# Interface mutations in a nanobody designed against ClpS

The starting design was a 120-residue nanobody (VHH) that sat across helices and an adjoining loop of ClpS, the bacterial adaptor of the ATP-dependent Clp protease. All structures and binding effects described here were computed, and none was measured experimentally.

Target sequence: MSTQTQEVLELEVVETLEKNIVVFNDEVNTFDHVIDTFVSILKHSEHQAEQCAWIIHTKGKCKVKNGTYEDLEPLCTAILDSGINAEIQ

Starting nanobody sequence: QVQLQESGGGLVQAGGSLRLSCAASGSLSTFKLVGWYRQAPGKQRELLASIFLSGTTIYADSVKDRFTISRDNAKNTVYLQINSLKPEDTAVYYCNSSPENSWSPGNMYWGQGTQVTVSS

This is the structural model for those sequences.
Amino acid sequence: MSTQTQEVLELEVVETLEKNIVVFNDEVNTFDHVIDTFVSILKHSEHQAEQCAWIIHTKGKCKVKNGTYEDLEPLCTAILDSGINAEIQ
Amino acid sequence: QVQLQESGGGLVQAGGSLRLSCAASGSLSTFKLVGWYRQAPGKQRELLASIFLSGTTIYADSVKDRFTISRDNAKNTVYLQINSLKPEDTAVYYCNSSPENSWSPGNMYWGQGTQVTVSS
Repeated sequence: MSTQTQEVLELEVVETLEKNIVVFNDEVNTFDHVIDTFVSILKHSEHQAEQCAWIIHTKGKCKVKNGTYEDLEPLCTAILDSGINAEIQ
Repeated sequence: QVQLQESGGGLVQAGGSLRLSCAASGSLSTFKLVGWYRQAPGKQRELLASIFLSGTTIYADSVKDRFTISRDNAKNTVYLQINSLKPEDTAVYYCNSSPENSWSPGNMYWGQGTQVTVSS
């Protein structure tokens, strides 16, 4: 009982630790700045960054990176420091 | 102020093709993103395709197999090739771009539009 219960709990914890950085549109940034930020901070290819920026432009927001909170937190902070609205969800 | 001018519309039979042009009064290289839209009478304007200065293209699912967007920087023109036309493609077609390459959708440069009419 305890061994099987611990294995199930460990799987559930791993699944719930996966997070995403979500970036939101605004009225102040340019495509060039957003694309350069995604390439430099998130290591997107130029095409990937352009597609994400296009989705944010047309749909208002986009998931731009997935990972654990610990991996994403410094990246999200760097995006916020660049003047782009973002959060971990 | 930069202006965009659409051309290439007209009357065409179903199954036919047209190439629409979007010419900029200034250098096209100053526009990071150019989009093509259409609007049928009584309907909302619909995004069809977009092209980045880099050449990256993005299409609406509804037209992905029939429409092709391209750009020719030497001619300061973005094209929309529209193939296998159907009567429901009848609309005014517009191109646009963002002022100062803003990523906000709220304040776009629009052309005057070109009419495409598809007869059965």

Residues were numbered sequentially along each chain, without an antibody numbering scheme. The nanobody's Leu33 (CDR1), Leu47 (framework), and Ser50, Phe52 and Ile58 (CDR2) surrounded ClpS Trp54. Nearby, its Ser54 and Thr56 hydrogen-bonded to ClpS Glu50, while its Lys32 formed a salt bridge with ClpS Asp32. In CDR3, Trp103 lay against the target loop around Asn25.

Each candidate was made from, and compared with, the best design up to that point, termed the working design.

## The polar helix face and CDR3 contacts

S54D was predicted to impair binding severely. Nanobody Ser54 had hydrogen-bonded to ClpS Glu50, whereas the aspartate candidate could not be placed reliably on the target. The likely cause was a negative charge replacing a hydrogen-bond donor beside a carboxylate.

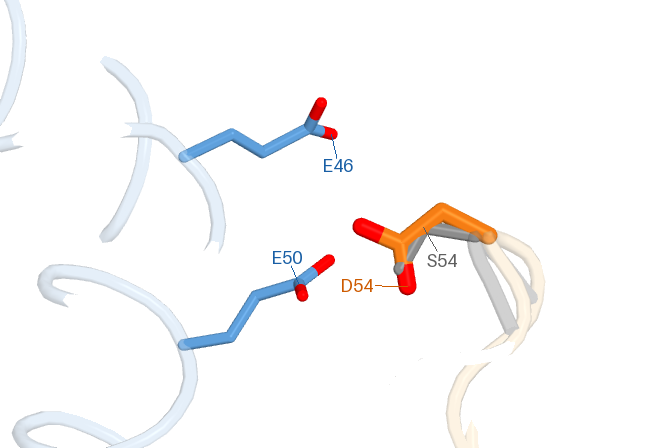
S54D overlaid on the earlier pose, with the old side chain in gray, the new one in orange, and ClpS Glu46 and Glu50 in blue. Dashes in these pictures mark polar contacts in a single prediction; the discussion ignores those that don't recur across predictions.

With T56I and S104T together, predicted affinity fell sharply. Nanobody Thr56 had hydrogen-bonded to ClpS His47 and Glu50, and nanobody Ser104 had rested against ClpS Glu27. No dependable complex emerged after the change. Isoleucine lacks the hydroxyl for such bonds, but this candidate did not separate the two mutations.

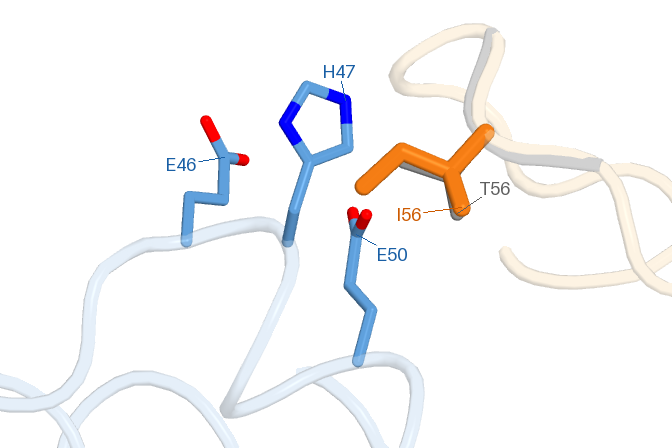
T56I overlaid on the earlier pose, beside ClpS Glu46, His47 and Glu50.

Combining T56N with P105L made the modelled interaction weaker. The asparagine kept the hydrogen bonds to ClpS His47 and Glu50 but lost threonine's packing against His47. The leucine pressed on ClpS His57 and Thr58, where proline had only grazed the target, and nanobody Trp103 gained contact with ClpS Val23 while losing a bond to the Asp26 backbone. Either mutation could have been responsible.

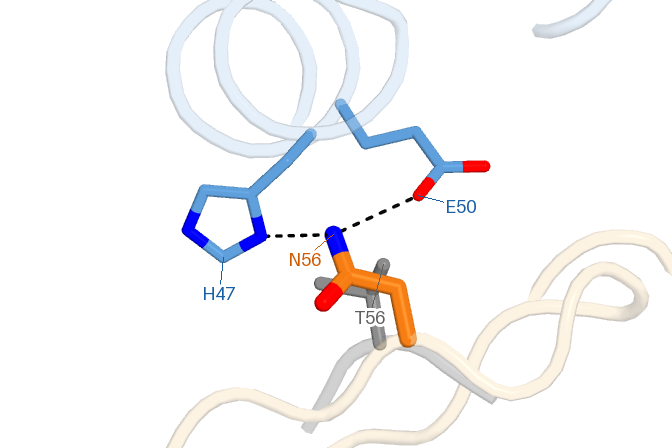
T56N beside ClpS His47 and Glu50.

The S98L candidate was less likely to bind, by the model. Serine had hardly reached ClpS Phe31 and His57, and leucine packed against both. However, nanobody Lys32 lost contact with ClpS Phe31, and nanobody Trp103 traded contacts with target Phe24 and the Asp26 backbone for others. The added bulk may have displaced its neighbours.

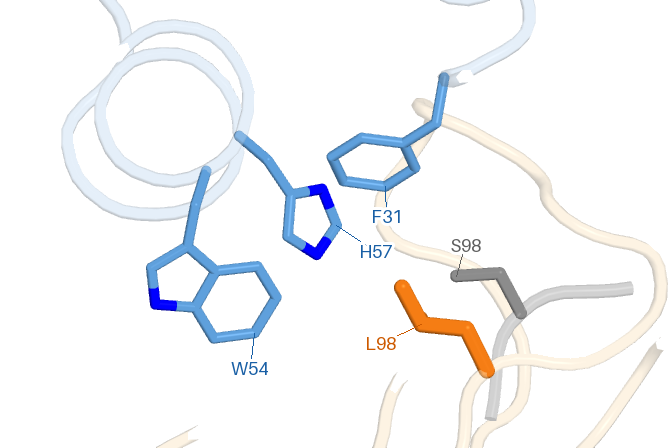
S98L with ClpS Phe31, Trp54 and His57.

## CDR2 along the target helix

Predicted affinity dropped steeply with F52L. The nanobody's phenylalanine had lain against ClpS Phe31, Glu50 and Trp54, and the leucine candidate had no well-defined pose. Hydrophobicity alone apparently could not replace a flat ring among the target's aromatic residues.

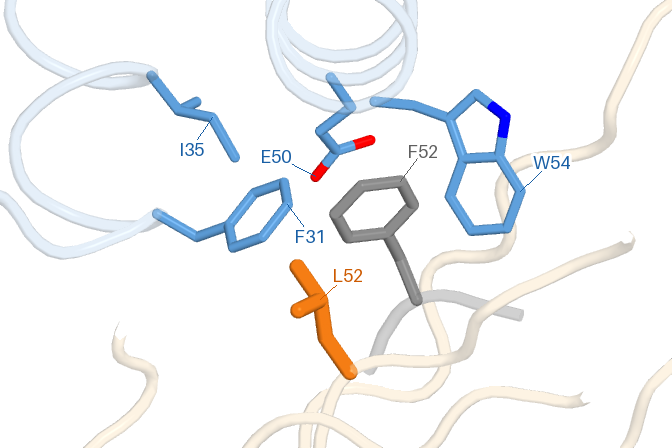
F52L among ClpS Phe31, Ile35, Glu50 and Trp54.

T56Y was predicted to improve binding. Tyrosine gave up threonine's hydrogen bonds to ClpS His47 and Glu50, but packed against both residues and extended to Gln51. Broad ring contact with this polar helix face seemed to outweigh the lost bonds. The mutation entered the working design.

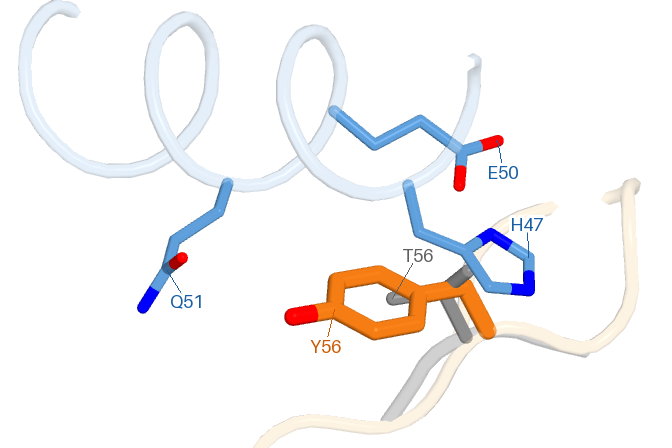
T56Y with ClpS His47, Glu50 and Gln51.

The modelled interaction became much weaker with S50F. Nanobody Ser50 had hydrogen-bonded to ClpS Trp54, and no trustworthy arrangement was found for its replacement. Phenylalanine lacks the hydroxyl and probably crowded the site.

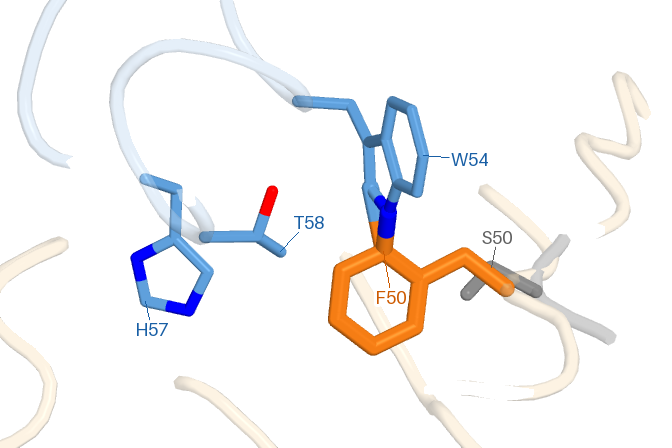
S50F near ClpS Trp54, His57 and Thr58.

F52R left the nanobody far less likely to bind, by the model. In the working design, Phe52 contacted ClpS Phe31, Ile35, Glu50 and Trp54, but with arginine the placement became uncertain. Any attraction to Glu50 apparently could not offset losing the aromatic ring in a largely nonpolar site.

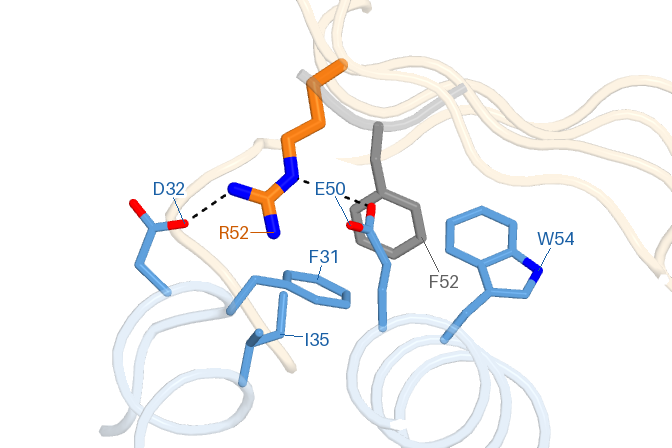
F52R among ClpS Phe31, Asp32, Ile35, Glu50 and Trp54.

S50P caused a large fall in predicted affinity. It removed the hydroxyl that had bonded to ClpS Trp54 and yielded no reliable complex. Proline may also have distorted the nanobody strand, although both mutations at this position were consistent with a need for a small hydrogen-bonding residue.

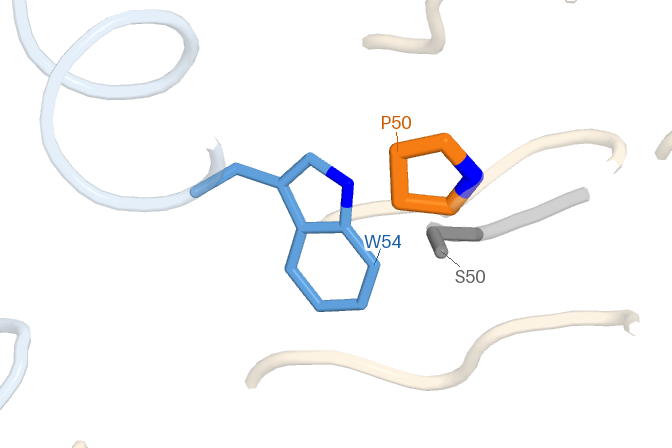
S50P beside ClpS Trp54.

## The target loop and neighbouring helix

W103Q was predicted to impair binding greatly. Nanobody Trp103 had packed against ClpS Phe24, Asn25, Asp26, Asn29, Phe31, Val34 and Ile56, and had made hydrogen bonds through both side chain and backbone. The glutamine candidate lacked a credible pose, suggesting that a polar amide could not stand in for the broad indole surface.

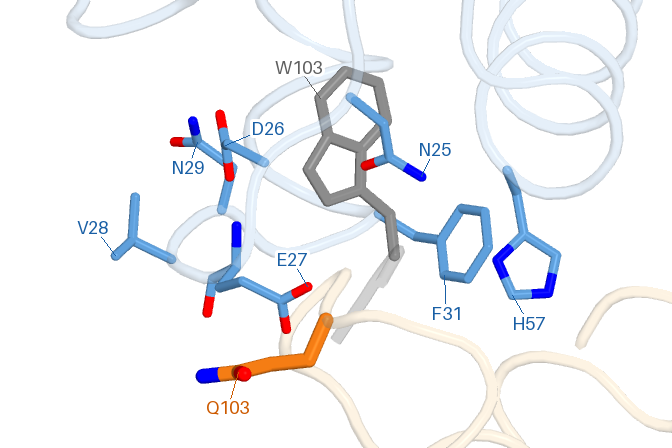
W103Q overlaid on the earlier pose, with ClpS Asn25 through Asn29, Phe31 and His57.

With Y56I, the modelled interaction weakened drastically. Tyrosine had covered ClpS His47, Glu50 and Gln51, whereas isoleucine again left the docking unresolved, this time without an accompanying mutation. Offering neither a ring nor a polar group, it appeared poorly matched to this surface.

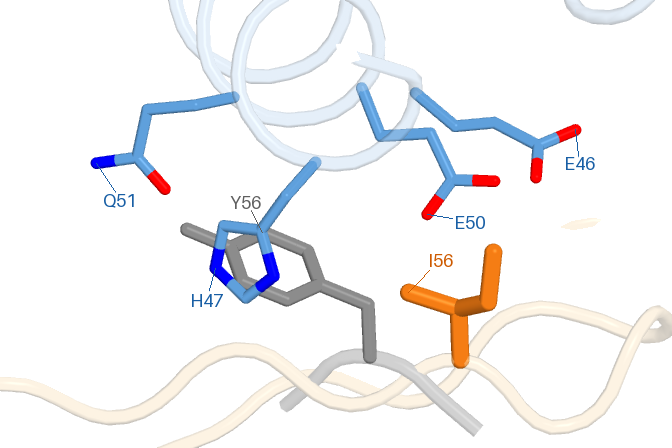
Y56I beside ClpS Glu46, His47, Glu50 and Gln51.

The I58A candidate had much lower predicted affinity. Nanobody Ile58 had leaned on ClpS Trp54, and the alanine version could not be positioned with confidence. A methyl group was probably too short to maintain that side of the enclosure around the tryptophan.

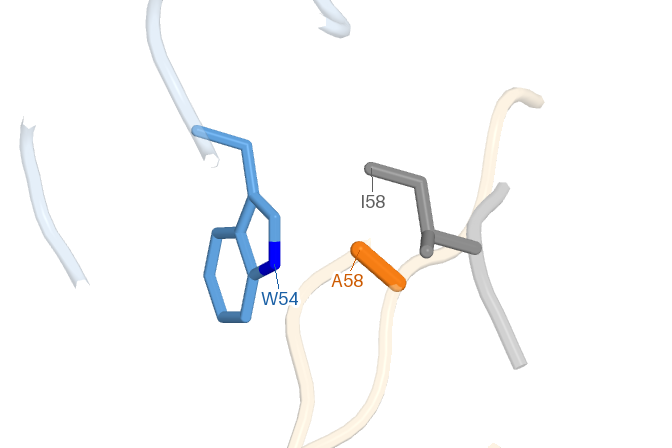
I58A next to ClpS Trp54.

## CDR1 and CDR3 around ClpS Phe31

By the model, N101T made binding far less likely. The backbone of nanobody Asn101 had hydrogen-bonded to that of ClpS Phe31. Threonine only brushed target Val28, Asn29 and Thr30, and the backbone bond passed to nanobody Glu100. Nanobody Ser98 gained contacts with ClpS Phe31 and His57, while Trp103 lost its contact with ClpS Phe24. The branched side chain may have shifted CDR3, but the contacts did not explain the size of the loss.

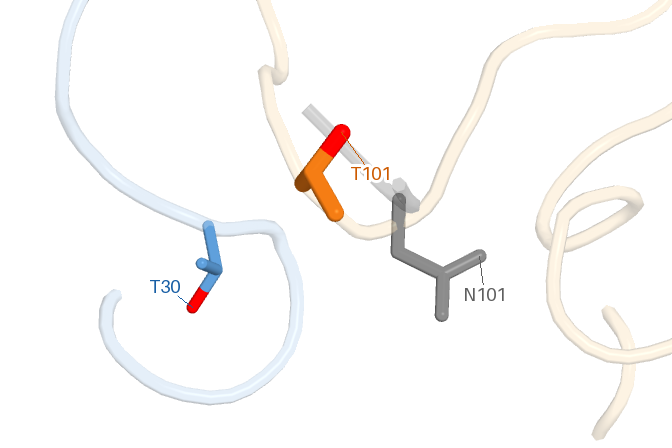
N101T near ClpS Thr30.

Predicted affinity fell heavily with L33Q. Nanobody Leu33 had bridged ClpS Phe31 and Trp54, and glutamine produced no convincing complex. Burying an amide between these rings was presumably unfavourable.

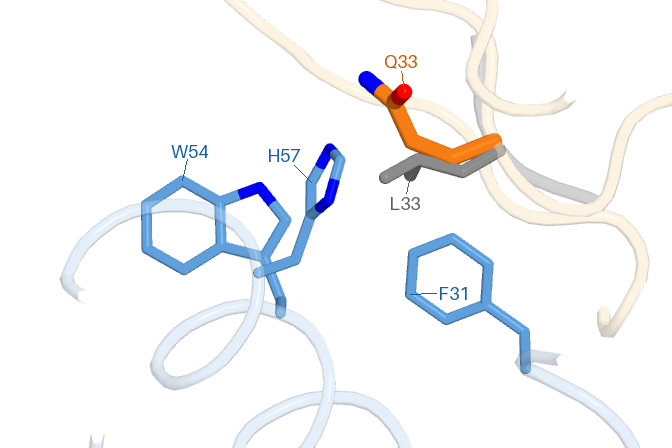
L33Q overlaid on the earlier pose, with ClpS Phe31, Trp54 and His57.

At the same position, L33M was predicted to impair binding, though less severely. Methionine retained contact with ClpS Phe31 but lost Trp54. New target contacts from nanobody Lys32, Tyr37 and Leu47 did not compensate, and the Trp103 backbone lost its bond to ClpS Asn25. Leucine's shape, as well as its hydrophobicity, therefore seemed to matter.

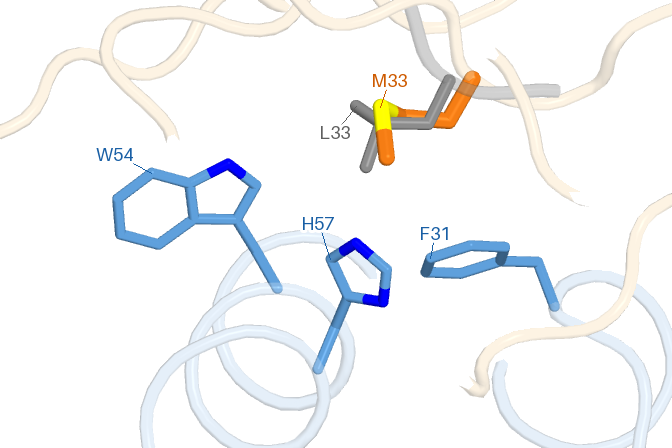
L33M with ClpS Phe31, Trp54 and His57.

When K32Y and G106E were introduced together, the modelled interaction grew stronger. Tyrosine kept lysine's packing against ClpS Phe31 and replaced the salt bridge to Asp32 with a hydrogen bond. Nanobody Gly106 had made no consistent contact, and the new glutamate lay near ClpS Glu27, a potentially repulsive pairing. Nanobody Leu33 and Ser98 gained contacts with ClpS His57, and the backbone bond to Phe31 moved from nanobody Asn101 to Glu100. Neither mutation could be credited alone, and both were carried forward.

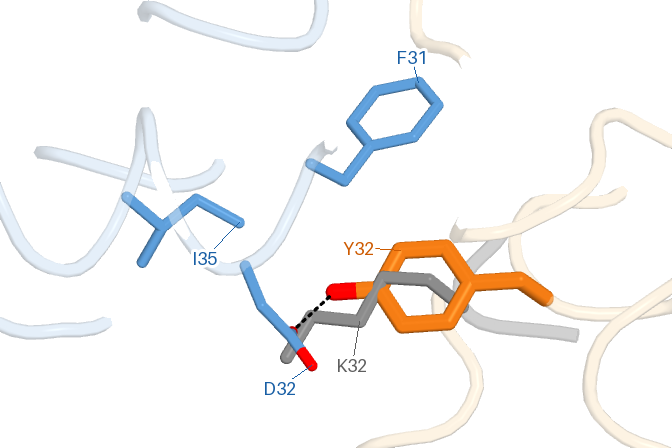
K32Y beside ClpS Phe31, Asp32 and Ile35.

With N101G, predicted affinity rose. In the working design, Asn101 now only skimmed ClpS Asn29 and Thr30. Glycine reclaimed the backbone bond to ClpS Phe31, and nanobody Tyr32 added packing against ClpS Asp32. Meanwhile, nanobody Glu100 lost its bonds to target Phe31 and Asp32, and Ser98 its bond to target His57. Glycine may have allowed a backbone conformation less accessible to asparagine or threonine. The mutation was retained.

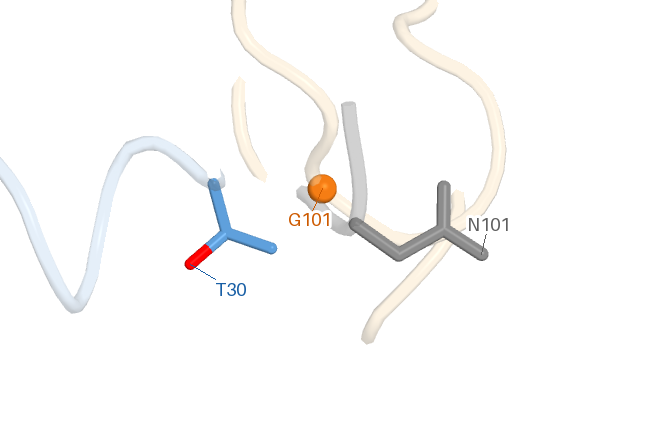
N101G near ClpS Thr30.

## The overall interface

The best design carried K32Y, T56Y, N101G and G106E. It was predicted to bind far better than the starting nanobody, and its interface was modelled with confidence.

Final nanobody sequence: QVQLQESGGGLVQAGGSLRLSCAASGSLSTFYLVGWYRQAPGKQRELLASIFLSGYTIYADSVKDRFTISRDNAKNTVYLQINSLKPEDTAVYYCNSSPEGSWSPENMYWGQGTQVTVSS

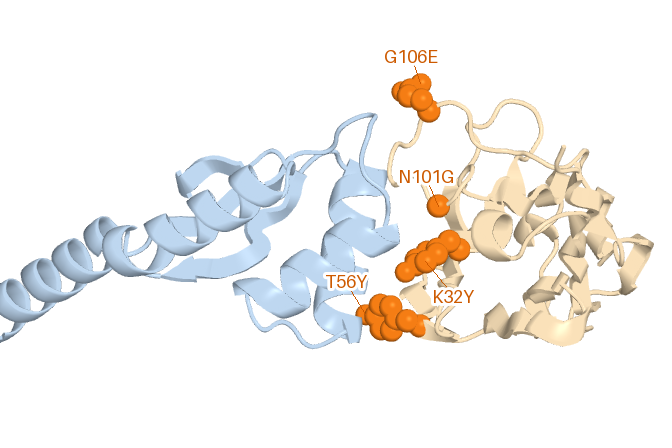
The final complex, with ClpS in pale blue, the nanobody in pale orange and the side chains that differ from the start as orange spheres.

The predictions favoured a closely fitted, mostly hydrophobic surface around ClpS Phe31 and Trp54. On the nanobody, this meant leucine at 33, a small hydrogen-bonding serine at 50, an aromatic ring at 52 and a substantial aliphatic side chain at 58, with Trp103 anchoring CDR3 against the target loop. Along the polar helix face, they preferred serine at 54 and tyrosine at 56. Glycine suited position 101, where the backbone made the contact, while Tyr32 and Glu106 were supported only as a pair.

The predictions argued against an acidic residue at nanobody position 54, isoleucine at 56, threonine at 101, added bulk at 50 or 98, and proline at 50. They also disfavoured smaller or more polar replacements for the main hydrophobic residues. Extra contacts alone did not ensure higher predicted affinity when established ones were disturbed.